Designing a nanobody against a DUF5615 domain

The target is a DUF5615 domain-containing protein from Bacteroidota, possibly just one domain of it. Its sequence is: MKVLLDENIDIRFRNAFDNTGHEVFTVRYMGWNGIKNGQLLRLMQQEAFDVLIAVDKNLPYQQNADTLPVSVLILDVRKNVLTQLQLFVPLILERLANDLPKEMATLRIA

The site considered here combines helices with neighbouring loops. The binder is a 113-residue nanobody, which starts as: QVQLQESGGGLVQAGGSLRLSCAASGNISSIYAVGWYRQAPGKEREFVAAIKRSRTPAYADSVKGRFTISRDNAKNTVYLQMNSLKPEDTAVYYCASGNGEYWGQGTQVTVSS

Predicted starting complex, target first:
């Protein structure tokens, strides 16, 4: 899958997906820093991205959930730091192995 | 249901090697990814490695080049080969299903200097 990591995610998180068979990009790499969420999702659709990975739980309220052009995975991290983000790698790989509906889903680690 | 059982932990000197196993049983057809995590006393749990059913691996930066994850789908077993072990690798190691639903009980790895 073609995956975008949202601007607030530590760019080093991409490294955990090296050689996993997914194309993972950051907002910084795309040159999309500071783009508002509605415009971001439209740009992702234009560039044929499959999924946005984000930590902002308020994203659906900003985007009007009835119009999602791509899949959105929200990581319910306790703290937005690399070691906490990395706990989600196996769960992300599981979700990316299956069809993703074009909707928001919140991922949690027990 | 799925059951995960770790084995292969123990005491080893720095620079040594250990091989951990995670045996899966039950309705395992629904498990696409298996992850290894570790937790040292007084520290938060951290990601170590993951492997998909296709045997494609993922690693934390701290273990790349030293640890190798592999999968024998015929035996429903995931292995973690840990080489060049350091005292900071001392932890309880857990395997878990990618969806976070099933966890092993953990196996202790202790690396002495």
């Amino acid at each position: 899958m073609k995956v975008l990591l949202d601007e607030n995610i530590d760019i080093r998180f991409r490294n955990a997906f090296d050689n996993t068979g997914h194309e993972v990009f950051t907002v910084r790499y795309m040159g999309w820093n500071g783009i508002k969420n509605g415009q971001l999702l439209r740009l992702m659709q234009q560039e044929a991205f499959d999924v946005l990975i984000a930590v902002d739980k308020n994203l659906p309220y900003q985007q009007n959930a009835d119009t999602l052009p791509v899949s959105v995975l929200i990581l319910d991290v306790r703290k937005n730091v690399l070691t906490q983000l990395q706990l989600f790698v196996p769960l992300i790989l599981e979700r990316l192995a299956n069809d993703l509906p074009k909707e928001m889903a919140t991922l949690r680690i027990a | 249901q799925v059951q995960l059982q770790e084995s292969g932990g123990g005491l080893v000197q720095a620079g040594g090697s250990l091989r951990l196993s995670c045996a899966a049983s039950g309705n395992i057809s629904s498990i696409y990814a298996v992850g290894w995590y570790r937790q040292a006393p007084g520290k938060e749990r951290e990601f170590v490695a993951a492997i998909k059913r296709s045997r494609t691996p993922a690693y934390a930066d701290s273990v790349k080049g030293r640890f190798t994850i592999s999968r024998d789908n015929a035996k429903n077993t995931v292995y973690l080969q840990m080489n060049s072990l350091k005292p900071e690798d001392t932890a309880v190691y857990y395997c878990a299903s990618g969806n976070g639903e099933y966890w092993g009980q953990g196996t202790q790895v202790t690396v002495s200097s």

Residues are numbered sequentially along each chain, not by an antibody scheme, and CDR1 to CDR3 are the nanobody's variable loops. Nothing here is a binding measurement: every structure and outcome is a computed prediction. Each variant makes replacements in the best design so far. At first that is the starting nanobody, which has no reliable placement on the target.

1. What does Y59L/G98D do? The modelled interface deteriorates. CDR2 trades an aromatic ring for leucine, and CDR3 gains a negative charge in place of a flexible glycine. Neither design is placed with confidence, so contacts cannot explain the decline.

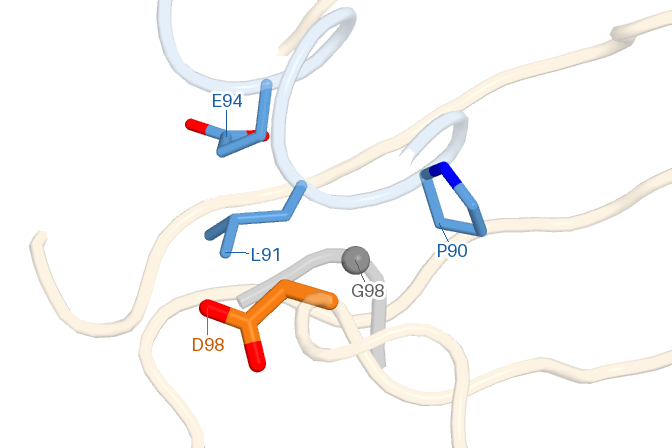
G98D with target P90, L91 and E94; close-ups show the old side chain in gray, the new one in orange and target residues in blue. The close-ups each come from a single predicted structure, whose polar contacts are dashed; only those that persist from model to model count as bonds in the text.

2. How does G35F/G98S compare with the start? It makes the modelled interface deteriorate. Two glycines gain side chains, a bulky ring in CDR1 and a small hydroxyl-bearing group in CDR3. Both restrict backbone freedom, but the placement is too uncertain to establish a cause.

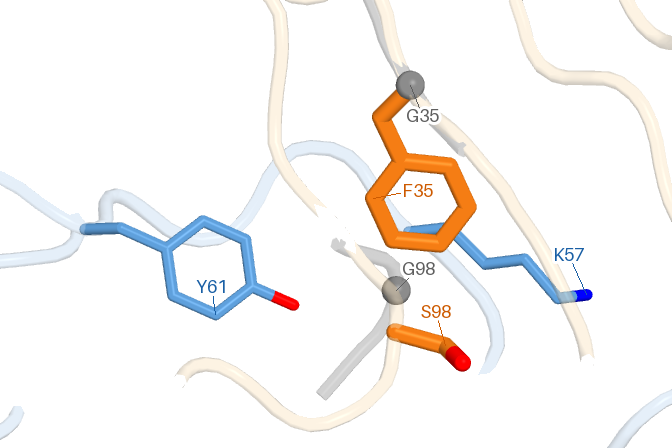
G35F/G98S with target K57 and Y61, the old binder laid onto the new pose.

3. What follows from A50W alone? The modelled interface deteriorates. The largest side chain replaces a methyl group in CDR2. There may be too little room for it, though no dependable contacts are available to confirm that.

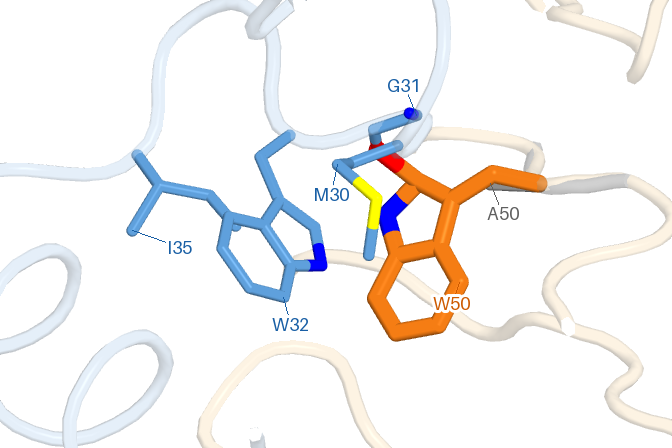
A50W with target M30, G31, W32 and I35, the old binder laid onto the new pose.

4. What is the effect of G35R/A58K? With this pair, the modelled interface deteriorates. Small residues in CDR1 and CDR2 become long and positively charged. The nanobody still has no settled position, and the effects of size and charge cannot be separated.

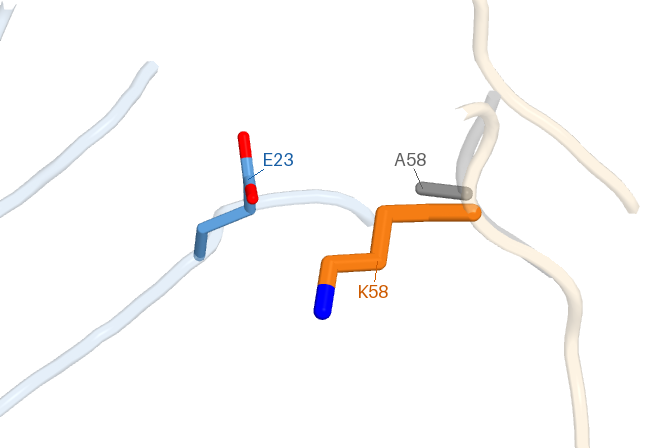
A58K with target E23, the old binder laid onto the new pose.

5. How does S30Y/G100L fare? The result is a deterioration of the modelled interface. Tyrosine in CDR1 and leucine in CDR3 offer more surface to bury, yet no convincing fit to the target emerges.

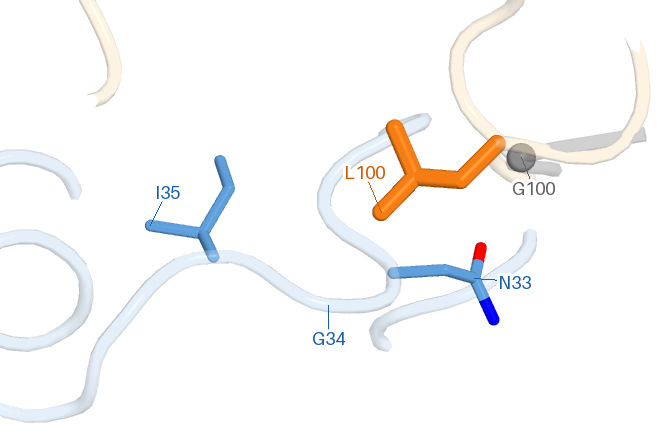
G100L with target N33, G34 and I35, the old binder laid onto the new pose.

6. What happens with K52N/G98K? The modelled interface deteriorates. The pair in effect moves a positive charge from CDR2 to CDR3. With the placement unresolved before and after, the loss cannot be traced to a particular contact.

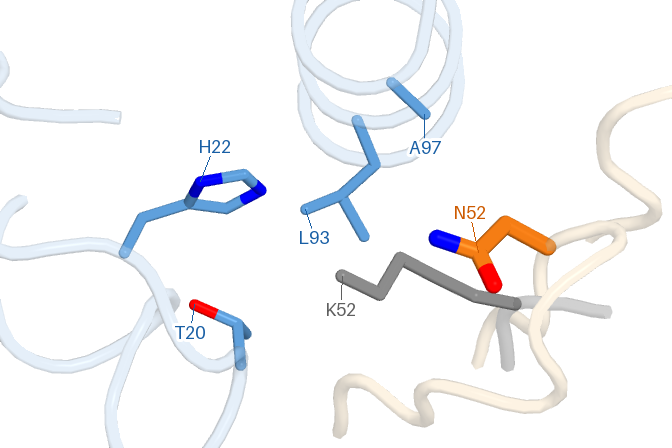
K52N with target T20, H22, L93 and A97.

7. What comes of I31E/G100A? The modelled interface stays about the same. A hydrophobic CDR1 residue becomes acidic and CDR3 gains a methyl group, without settling where the nanobody sits. The starting sequence remains the best design so far.

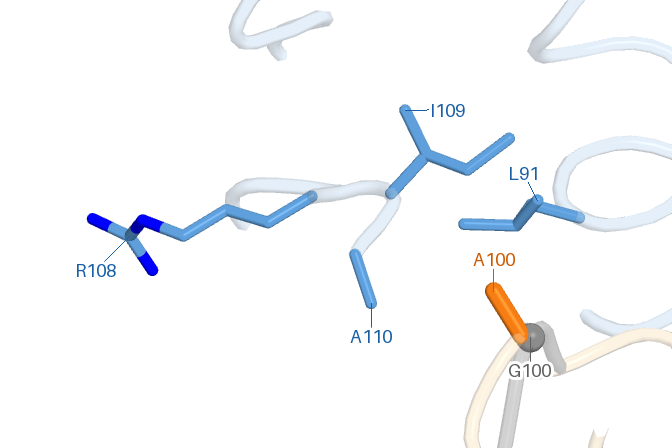
G100A with target L91, R108, I109 and A110.

8. How does the design respond to T56N/P57I? Its modelled interface deteriorates. In CDR2, an amide replaces threonine and isoleucine removes the constraint of proline's ring. No trustworthy contacts show which change matters.

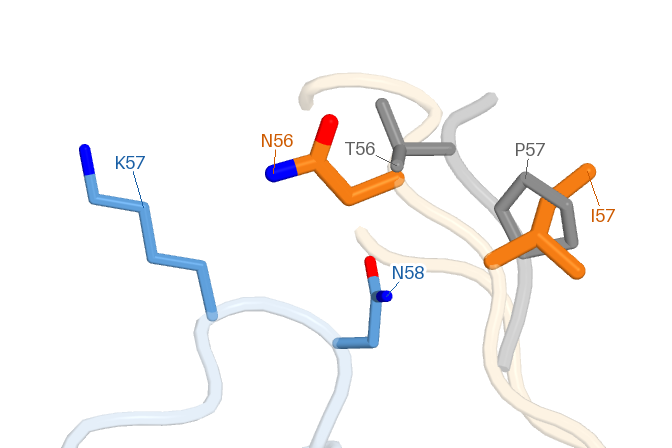
T56N/P57I with target K57 and N58, the old binder laid onto the new pose.

9. What does Y32K do alone? The modelled interface improves greatly. The tyrosine in CDR1 has no assignable contacts, whereas the lysine lies against target E94 and A97 and hydrogen-bonds to target N98. Its backbone also forms a hydrogen bond to E94. A flexible chain with a polar tip probably suits this helix end better than a rigid ring. Its charge may also complement E94, although no salt bridge is seen. Y32K is carried forward.

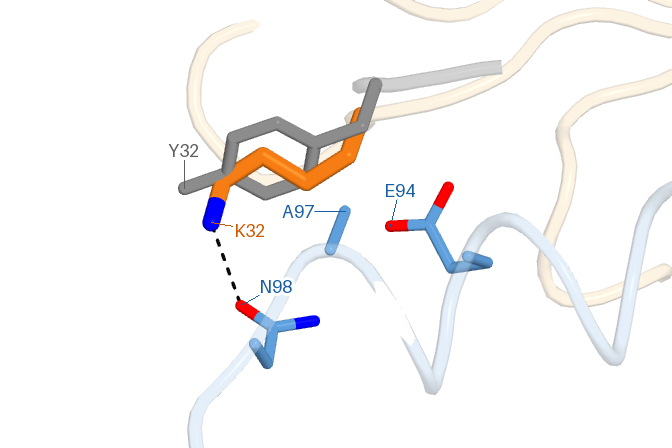
Y32K with target E94, A97 and N98.

10. What is the result of adding S30R/G100M? The modelled interface deteriorates sharply. Arginine, like the serine before it, only grazes target E94. The glycine at binder position 100 brushes target L91, while methionine rests against target I109, and the binder's framework residues Y37 and W103 lose their packing there. Methionine may displace those rings, but its effect is not isolated. The pair is dropped.

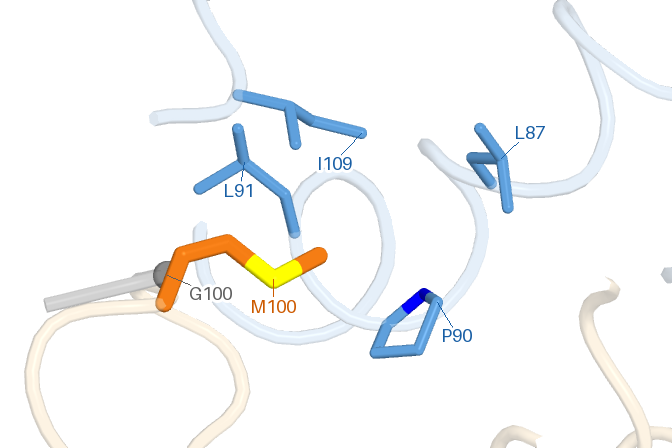
G100M with target L87, P90, L91 and I109.

11. How does T56G fare? The modelled interface deteriorates, so threonine stays. That CDR2 side chain sits against target T20, whereas glycine only skims target N19 and T20. Binder Y37 and W103 again lose their contact with target I109, which suggests that removing support at one edge can shift the fit elsewhere.

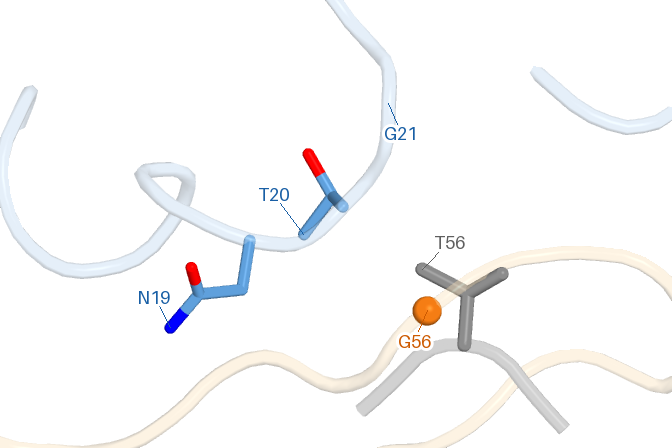
T56G with target N19, T20 and G21.

12. What follows from A58F/N99Y? A large deterioration of the modelled interface follows. Beforehand, binder A58 lightly touches target A16, T20, V89 and L93, and binder N99 grazes target L91 and E94. With both rings added, the nanobody can no longer be placed reliably. Crowding at either position is a plausible cause, and neither replacement is kept.

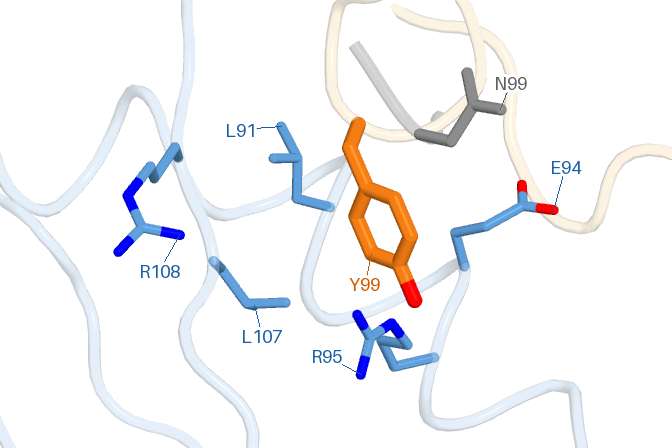
N99Y with target L91, E94, R95, L107 and R108, the variant laid onto the earlier pose.

13. What happens with Y59P/G98W? The modelled interface deteriorates severely. Binder Y59 has only a marginal contact with target A16, but binder G98 shares a backbone-to-backbone hydrogen bond with target L91. The variant has no dependable placement and is discarded. Tryptophan may block that close approach, or proline may distort CDR2.

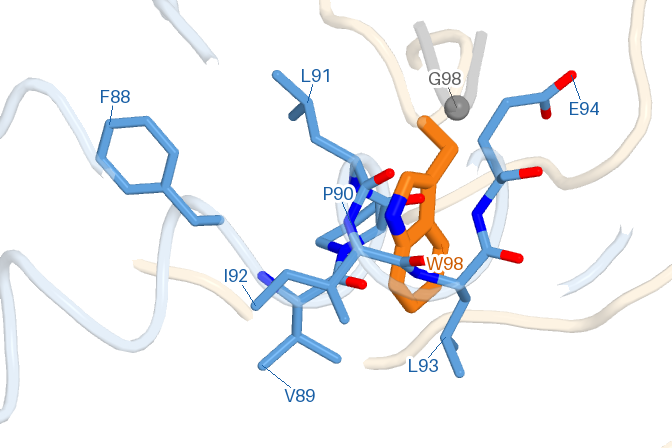
G98W with target residues F88 to E94, the variant laid onto the earlier pose.

14. How does S30N/G35N compare with the best design so far? Its modelled interface deteriorates greatly. Binder S30 and G35 make only glancing contact with target E94 and P90 respectively, and with two asparagines the placement becomes uncertain. A polar amide may fit poorly beside the nonpolar P90, though the pair does not prove it. Both replacements are set aside.

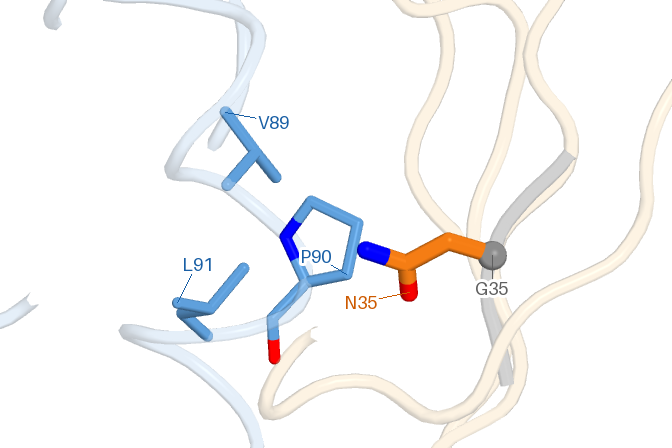
G35N with target V89, P90 and L91, the variant laid onto the earlier pose.

15. What comes of P57A/N99T? The modelled interface improves. Like the proline, alanine only brushes target N19 and T20, now along with D18. In CDR3, threonine packs against target E94, where asparagine merely grazes L91 and E94. The backbone hydrogen bond between binder G98 and target L91 is lost. Closer packing or a freer CDR2 may outweigh that loss, and both replacements are carried forward.

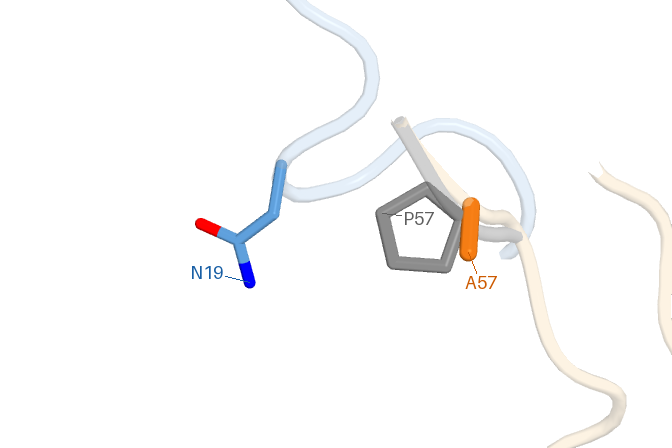
P57A with target N19.

16. What is the effect of T56L/A58S? Together they improve the modelled interface. Leucine preserves threonine's packing against target T20. Serine hydrogen-bonds to the backbone of target A16, where alanine makes only light contact, while binder K64 loses its hydrogen bond to the backbone of target N15. A small hydroxyl plausibly suits position 58, but neither replacement can take sole credit. Both are kept.

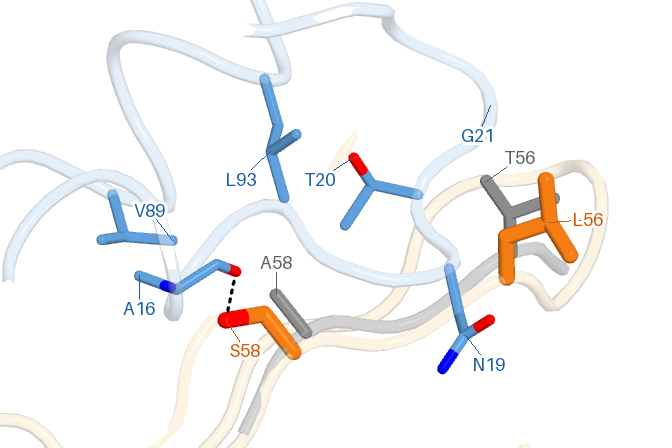
T56L/A58S with target A16, N19, T20, G21, V89 and L93.

The best design overall is Y32K/T56L/P57A/A58S/N99T, whose modelled interface is confident and greatly improved over the start. Its sequence is: QVQLQESGGGLVQAGGSLRLSCAASGNISSIKAVGWYRQAPGKEREFVAAIKRSRLASYADSVKGRFTISRDNAKNTVYLQMNSLKPEDTAVYYCASGTGEYWGQGTQVTVSS

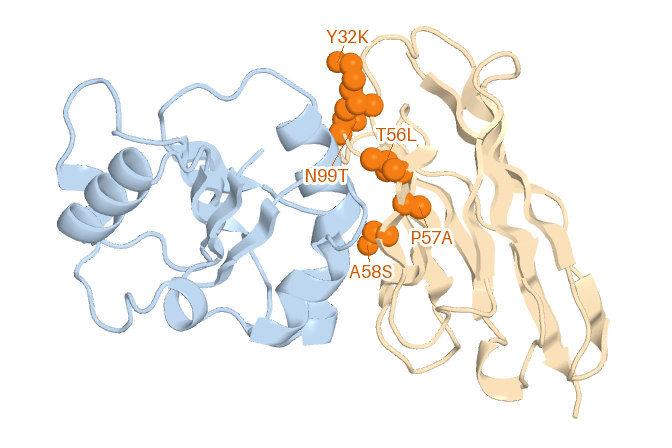
The whole final complex, with the target in pale blue, the binder in pale orange and side chains that differ from the start as orange spheres.

The predictions favor a binder that covers the target's helical stretch from Q84 to A97. The clearest preference is lysine at binder position 32, meeting target E94, A97 and N98. Compact binder residues fill in nearby: A33 against target L93 and E94, T99 against E94, and A50 against P90.

The nanobody's framework supplies aromatic packing, with F47 on target Q86, L87, V89 and P90, Y37 on target L87, P90 and I109, and W103 also on I109. Binder E44 adds a salt bridge to target R78 and a hydrogen bond to Q84, and binder R45 bonds to the backbone of target A110.

In CDR2, the favored design retains K52, which hydrogen-bonds to target H22 and the T20 backbone and lies against L93. It also has a side chain at position 56 that can pack on target T20, such as leucine, and a small hydroxyl at 58 for the backbone of target A16.

The predictions disfavor tryptophan at binder position 50 and glycine at 56. Less certainly, because these changes come in pairs, they argue against replacing G35 or G98, putting bulky residues at 58 or 99, and adding a long side chain at 100 that could compete with the framework for target I109.